# Design review: a minibinder for an MmcQ/YjbR family protein

A surface that mixes aromatic side chains with charged ones asks two things of a binder: it must cover the nonpolar groups while leaving the charges either solvated or paired. The site on this target, an MmcQ/YjbR family DNA-binding protein from Actinomycetes, posed that problem across a patch of strands and loops.

Target sequence: MTTESEWRAAAESLPEVTERPAWGMTCYRVRDKIFTSMDPDEPETVGVAVDKGERAALLAGEPEKYFVKEGHDDNYHWMRVRLTEVGAEELREVLEDAWRLKAPKRVVRTWEEGREGAVGG

Starting design, an 81-residue helical minibinder: MSREARELLEEFERDLRPFSDSTRDDARELLQRTLAEAPEELKAEVVREFIESVRAKAAGKITMFDLMARLNSIEDRVKAQ

Modelled complex:
Amino acid sequence: MTTESEWRAAAESLPEVTERPAWGMTCYRVRDKIFTSMDPDEPETVGVAVDKGERAALLAGEPEKYFVKEGHDDNYHWMRVRLTEVGAEELREVLEDAWRLKAPKRVVRTWEEGREGAVGG
Amino acid sequence: MSREARELLEEFERDLRPFSDSTRDDARELLQRTLAEAPEELKAEVVREFIESVRAKAAGKITMFDLMARLNSIEDRVKAQ
């Protein structure tokens, strides 16, 4: 189970992330592109950007955690995550993937190089 | 911009009436950004898809999250052109 506070902290930990509401929802953005959101009328779920192949695997393998209502469109790259069913570390990984999809490639590269630290890996 | 696309923009504005001022501004901003990226020959289709999406939300067929996801996906498709 992951709280809203933990979701906010995870999103805010990523580079160049800002919060600016949209659509009546709390939205986190990288360079103005929304990668995750929470609808206040559905506070136990969050929406996340997701790769379609990964989404298919997650929906098939862990439907209690991940779902879609509109996953048919080839260009629809989003899913819902049930915060009650995922741990904070798992949510962080999901959010990192969502951020990676929306962030400029150079921003992602810089972040990944900084995480690995000194060259050696 | 074609006459058809301009007429569709007027229709889009009417379809936004059920939404809050803030949501209408969000939808306008996203449509303007998407149209700036779209080739002229696709602009009417883009506006139609926005209209279909806001109507689905207004009819209670999708959630606000679904509306946001649909409209951003239209933008992503236009950028991939």

Every structure and binding outcome described here was computed rather than measured. Each variant was built on the current lead and compared with it, beginning with the starting design.

## 1. F65K

Binder Phe65, in helix 4, lay against target Met25, Gly47, Trp78 and Arg80. Replacing it with lysine hurt predicted binding, and no reliable pose emerged. A positive charge probably suited neither the nonpolar patch nor the neighboring arginine.

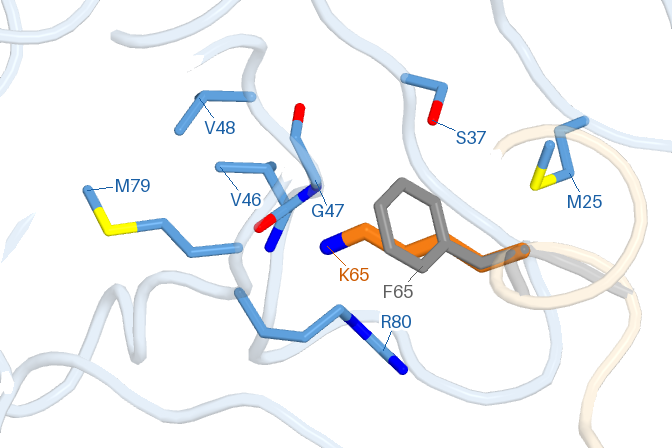
F65K laid onto the earlier pose, with the old side chain gray, the new one orange and target residues, including Met25, Gly47 and Arg80, blue. In every panel, a dashed line is a polar contact in that particular model; a bond that most other predictions lack is treated as absent in the text.

## 2. D26V

Binder Asp26, in helix 2, touched target Ala22 and Trp23 and hydrogen-bonded to the Trp23 backbone. In the modelled complex, D26V was an affinity-reducing change. The binder could not be placed confidently, perhaps because valine's side chain cannot form that bond.

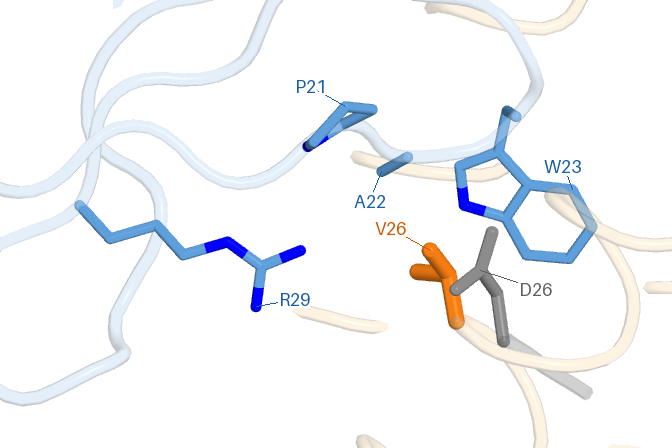
D26V beside target Pro21, Ala22, Trp23 and Arg29.

## 3. D26M and R70W

This variant replaced binder Asp26, the partner of the target Trp23 backbone, and helix 4's Arg70, which grazed target Tyr76. Predicted affinity declined, and the pose was uncertain. Loss of the aspartate may have been enough, but the tryptophan's effect was not isolated.

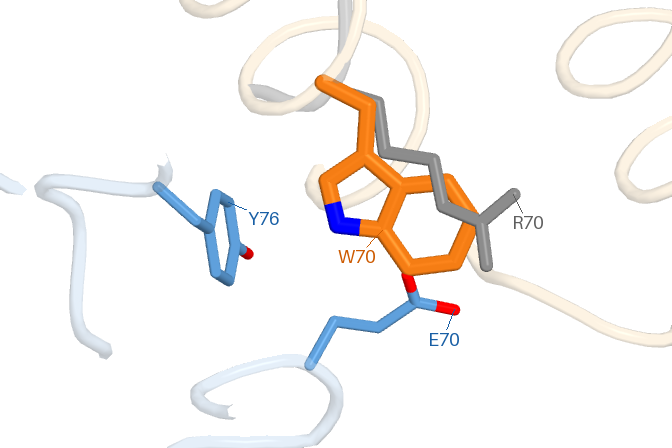
R70W laid onto the earlier pose, near target Glu70 and Tyr76.

## 4. D26V and F65A

Binder Asp26 met the target's Trp23 loop, while Phe65 covered the patch around target Met25 and Trp78. Mutating both hurt predicted binding and left no dependable pose. The pair presumably removed a polar anchor and a broad packing surface at once.

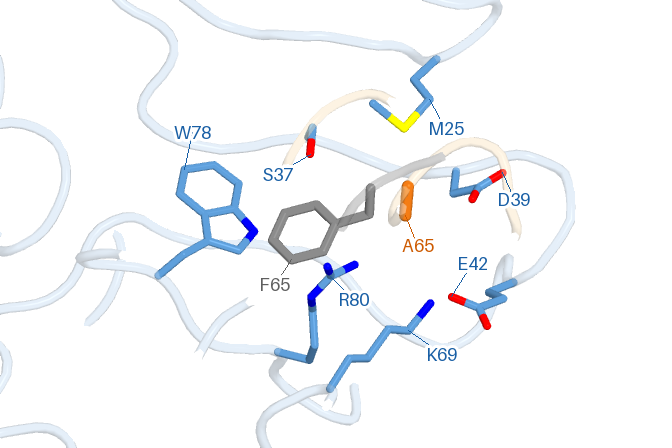
F65A among target residues including Met25, Trp78 and Arg80.

## 5. F12L and N72S

Binder Phe12, in helix 1, had no consistent target contact, and Asn72, in helix 4, only brushed target Trp78. Together, these mutations were predicted to be strongly affinity-enhancing, and the variant became the current lead.

Leu12 stayed off the interface, while Ser72 lightly touched target Trp78 and Lys102. These contacts did not explain so large a gain. Better internal packing or an easier fit for the small serine was possible, but neither mutation was tried alone.

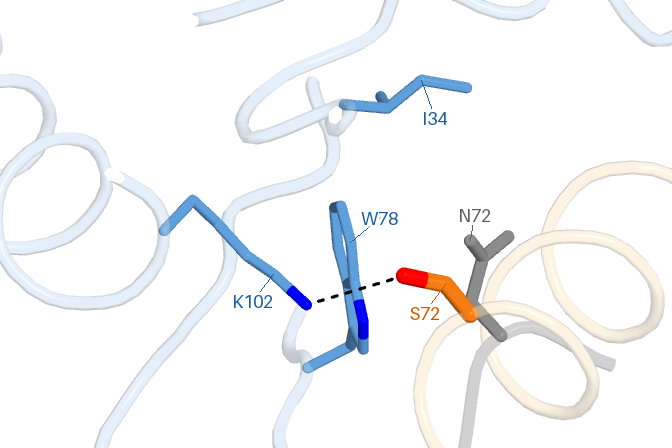
N72S near target Ile34, Trp78 and Lys102.

## 6. E49M

Binder Glu49, in helix 3, made no sustained contact with the target. With E49M, computed affinity improved, and the mutation was carried forward.

Met49 made no sustained contact either. Elsewhere, binder Met64 gained packing against target Met25, and binder Ser73 and Arg77 engaged target Asn75, while binder Asp76 lost its salt bridge to target Lys102. The benefit was probably indirect, perhaps through the seating of helix 4.

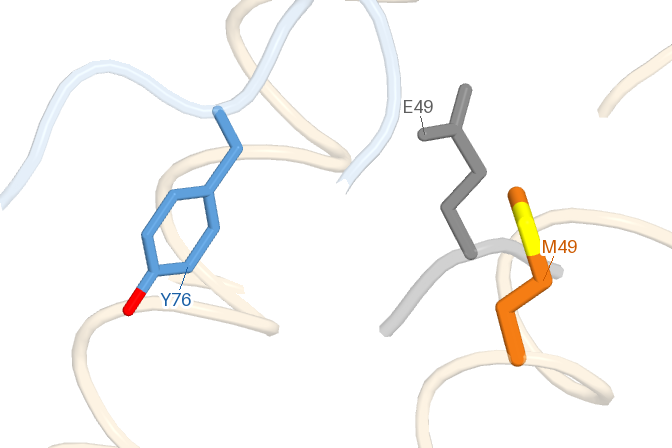
E49M shown with target Tyr76.

## 7. A27L and S73E

Binder Ala27, in helix 2, rested on target Trp23, while Ser73, in helix 4, bonded to the target Asn75 backbone and touched Tyr76. Changing both hurt predicted binding badly.

Leu27 still met Trp23, and Glu73 touched Asn75 and hydrogen-bonded to target His77. Salt bridges formed elsewhere, but binder Thr63 lost contact with target Glu42. Crowding at position 27 was plausible, although the glutamate could also have contributed.

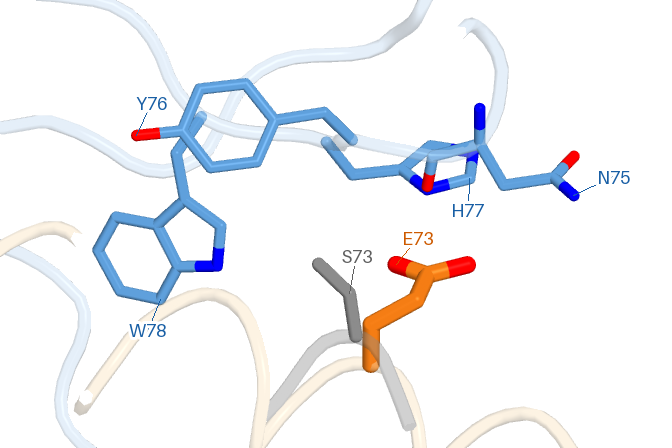
S73E beside target Asn75, Tyr76, His77 and Trp78.

## 8. D26V and F65A

In the current lead, binder Asp26 still held the target's Trp23 loop, and Phe65 supplemented its packing with a backbone hydrogen bond to target Asp39. On this background, the pair was a strongly affinity-reducing change in the prediction. No reliable pose resulted, suggesting that the retained mutations could not compensate for losing both side chains.

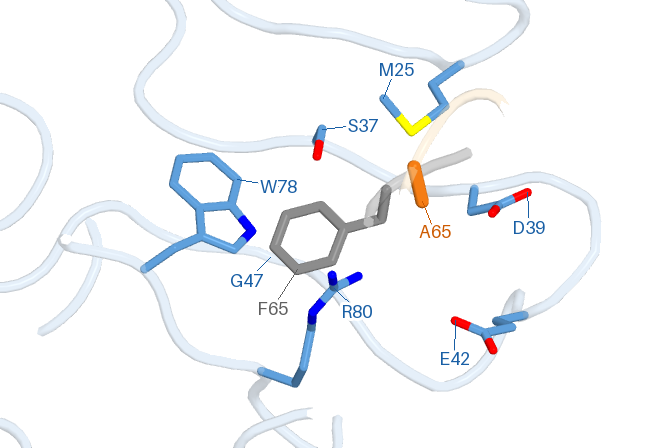
F65A with target residues including Met25, Asp39, Trp78 and Arg80.

## 9. A27M

The methyl group of binder Ala27 sat against target Trp23. For A27M, predicted affinity declined sharply. Methionine kept that contact, while binder Ser73 lost its packing against target Tyr76. This single mutation suggested that a longer side chain at position 27 hindered a close fit around the tryptophan.

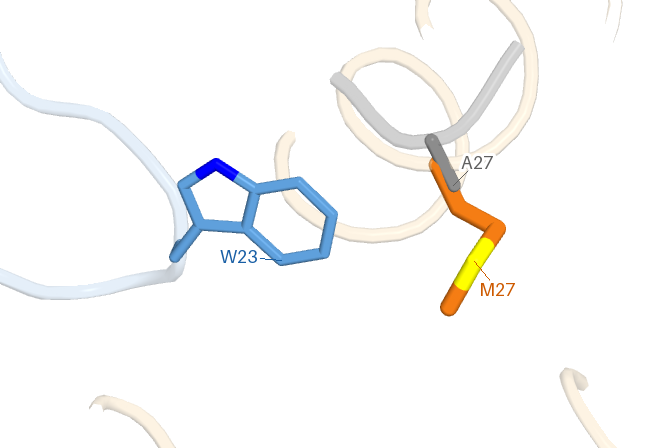
A27M beside target Trp23.

## 10. D26K

D26K reversed the charge of the binder residue that touched target Ala22 and bonded to the Trp23 backbone. It greatly hurt modelled binding, and the binder's placement became uncertain. Lysine's ammonium group cannot accept a hydrogen bond, which likely made it a poor substitute for the carboxylate.

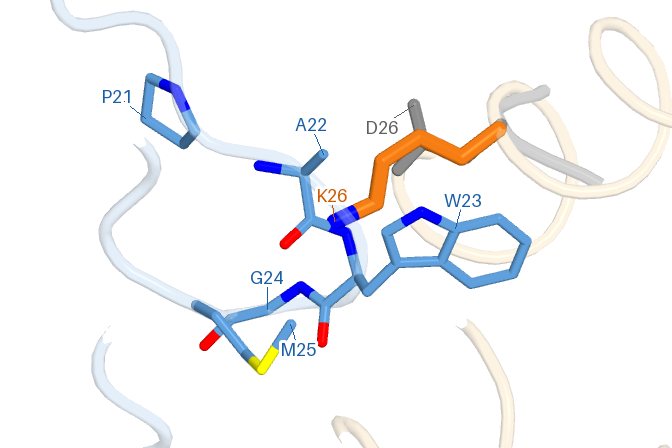
D26K laid onto the earlier pose, beside target Pro21 through Met25.

## 11. R70L and D76L

In helix 4, binder Arg70 formed a salt bridge with target Glu70, and binder Asp76 hydrogen-bonded to target His77. The two leucines together were computed to be affinity-reducing.

Leu70 had no stable target contact, and Leu76 only grazed target Tyr76. The pose shifted, bringing binder Ser22 onto the target's Trp23 loop and breaking binder Thr63's bonds to target Glu42 and Arg80. Polar contacts had apparently been traded for too little packing.

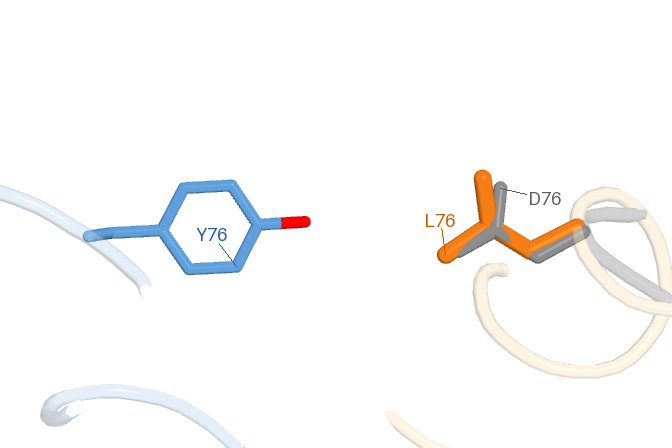
D76L near target Tyr76, with the old binder laid onto the new pose.

## 12. D26N

Binder Asp26, next to target Ala22 and Trp23, was exchanged for its neutral amide. Predicted affinity declined steeply.

Asn26 kept the packing and the backbone hydrogen bond, although binder Thr63 lost its bond to target Glu42 and binder Ser73 left target Tyr76. Similar shape seemed insufficient, so the carboxylate's charge or its greater strength as an acceptor probably mattered.

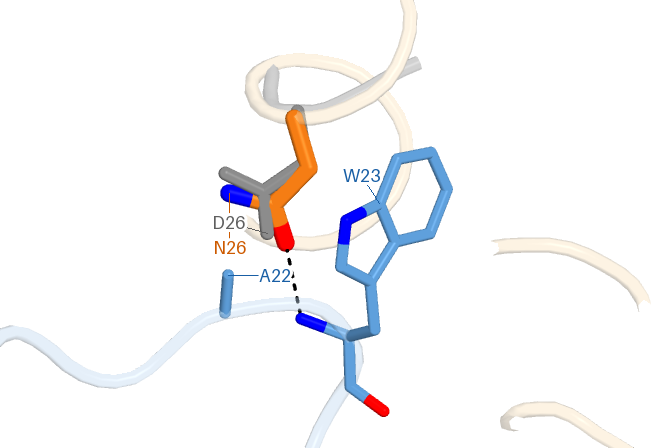
D26N beside target Ala22 and Trp23.

## 13. D26Y and D76L

Binder Asp26 and Asp76 hydrogen-bonded to the target's Trp23 backbone and His77, respectively. Replacing them severely hurt predicted binding, with no trustworthy pose. A bulky, neutral tyrosine probably suited position 26 poorly, though its effect could not be separated from the leucine's.

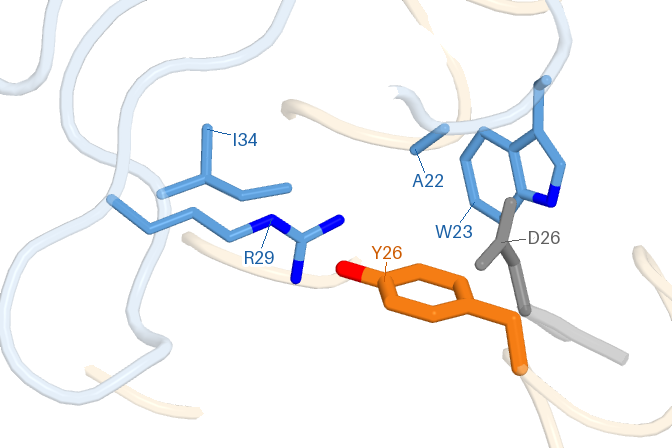
D26Y near target Ala22, Trp23, Arg29 and Ile34.

## 14. T63V and D76T

Binder Thr63, in a loop, hydrogen-bonded to target Glu42 and Arg80, while binder Asp76 bonded to target His77. In the modelled complex, this pair of mutations was affinity-reducing.

Val63 lay against target Asp41 and Glu42, and Thr76 had no lasting contact. The pose moved, taking binder Phe65 off target Gly47 and Trp78. Valine resembles threonine but lacks its hydroxyl, and lost hydrogen bonds at either position could have caused the decline.

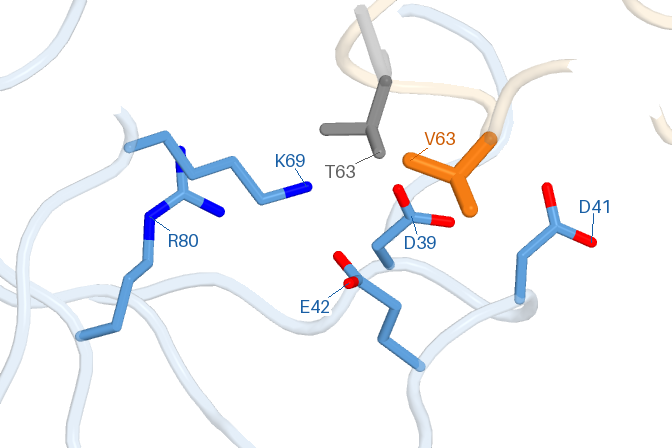
T63V among target Asp39, Asp41, Glu42, Lys69 and Arg80.

## 15. T23I and A27I

In helix 2, binder Thr23 skimmed target Trp23 and Gly24, and binder Ala27 pressed against the same tryptophan. With both changed to isoleucine, computed affinity fell markedly. Both new side chains packed against Trp23, so lost contact was not an evident cause. Excess bulk at position 27 would fit the A27M result.

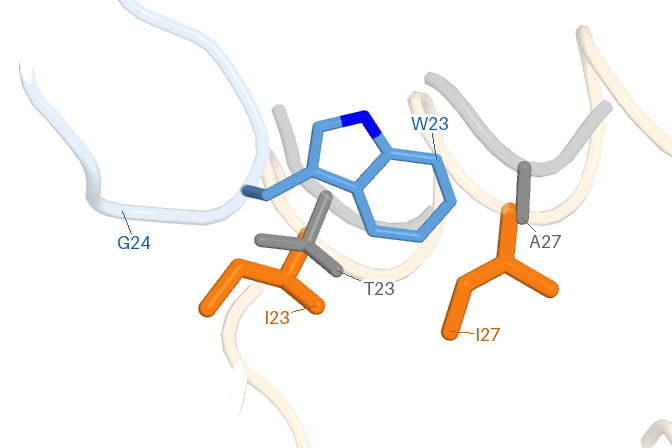
T23I and A27I beside target Trp23 and Gly24.

## 16. T63Y and S72E

Binder Thr63 bonded to target Glu42 and Arg80, while binder Ser72 just reached target Trp78. Mutating the two hurt predicted binding.

Tyr63 packed against target Asp41, Glu42 and Lys69, Glu72 hydrogen-bonded to Trp78, and binder Arg70 gained packing against target Tyr76. These additions may not have repaid the loss of threonine's bonds or the cost of accommodating a larger, charged residue at position 72.

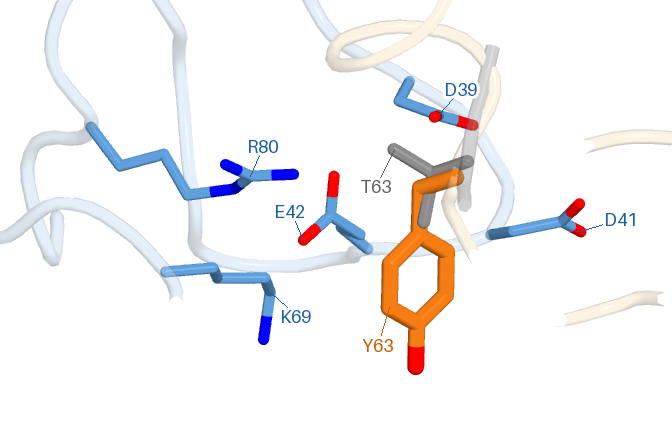
T63Y among target Asp39, Asp41, Glu42, Lys69 and Arg80.

## 17. K79E

Binder Lys79, in helix 4, had no regular target contact in the current lead, though it had sat near target Lys33 in the starting design. K79E was predicted to be affinity-enhancing and joined the current lead.

Glu79 formed a salt bridge with Lys33, suggesting that attraction had replaced a potential repulsion. Binder Glu29 also paired with target Arg20, and binder Ser72 bonded to target Lys102, while binder Leu30 and Thr63 lost contact with target Trp23 and Glu42, respectively.

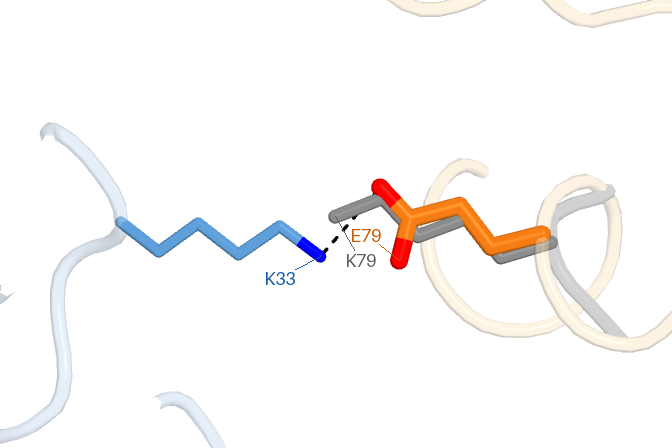
K79E beside target Lys33, with the old binder laid onto the new pose.

## 18. D15E

Binder Asp15, in helix 1, had no persistent target contact. For D15E, predicted affinity held roughly steady, and the mutation was not kept. Glu15 also stayed off the interface, where an extra methylene with the same charge probably mattered little.

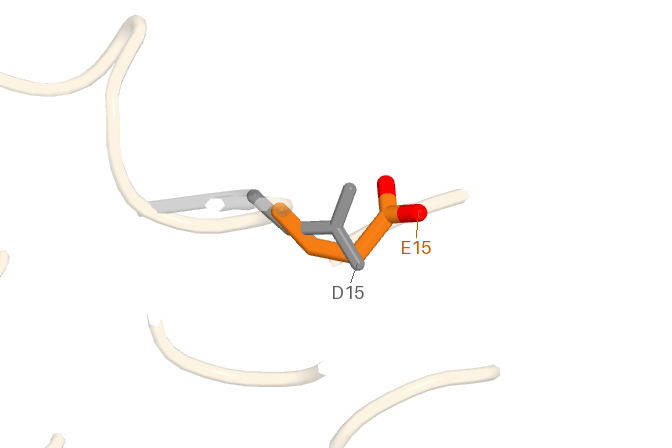
D15E, with no target residue close enough to be drawn.

## The final design

The best design carried F12L, E49M, N72S and K79E. It ranked far above the starting design in predicted binding, and its interface was modelled with confidence.

Final sequence: MSREARELLEELERDLRPFSDSTRDDARELLQRTLAEAPEELKAEVVRMFIESVRAKAAGKITMFDLMARLSSIEDRVEAQ

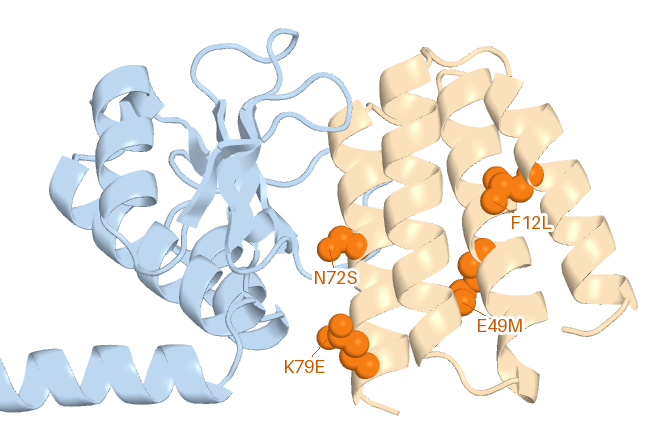
The final complex, with the target pale blue, the binder pale orange and the side chains changed by F12L, E49M, N72S and K79E as orange spheres.

## What this target wants from a binder

The predictions favored a close fit around target Trp23, supplied by binder Thr23, Asp26, Ala27, Met64, Leu67, Met68 and Leu71. Position 26 favored aspartate, even over asparagine. Position 27 favored a small side chain, since every variant that enlarged it fared far worse, although only methionine was tested alone.

A second patch, around target Met25 and Trp78, was covered by binder Phe65, Met68 and Ala69. The aromatic ring at position 65 was preferred to lysine, while alanine appeared only alongside D26V.

Around these patches, the models favored acids facing the target's bases. Binder Glu29 paired with target Arg20 and Arg29, Asp66 with target Arg80, Asp76 with target Lys102, and Glu79 with target Lys33. Only the last pairing was tested by a single mutation. Binder Met49 and the combination of Leu12 and Ser72 were also favored, for less clear reasons.

Variants that replaced binder Thr63 or Asp76 all lost ground, but each carried two mutations, so the case for keeping those polar residues was tentative. The predictions argued most clearly against replacing binder Asp26, adding bulk at position 27, or placing lysine at position 65 or 79.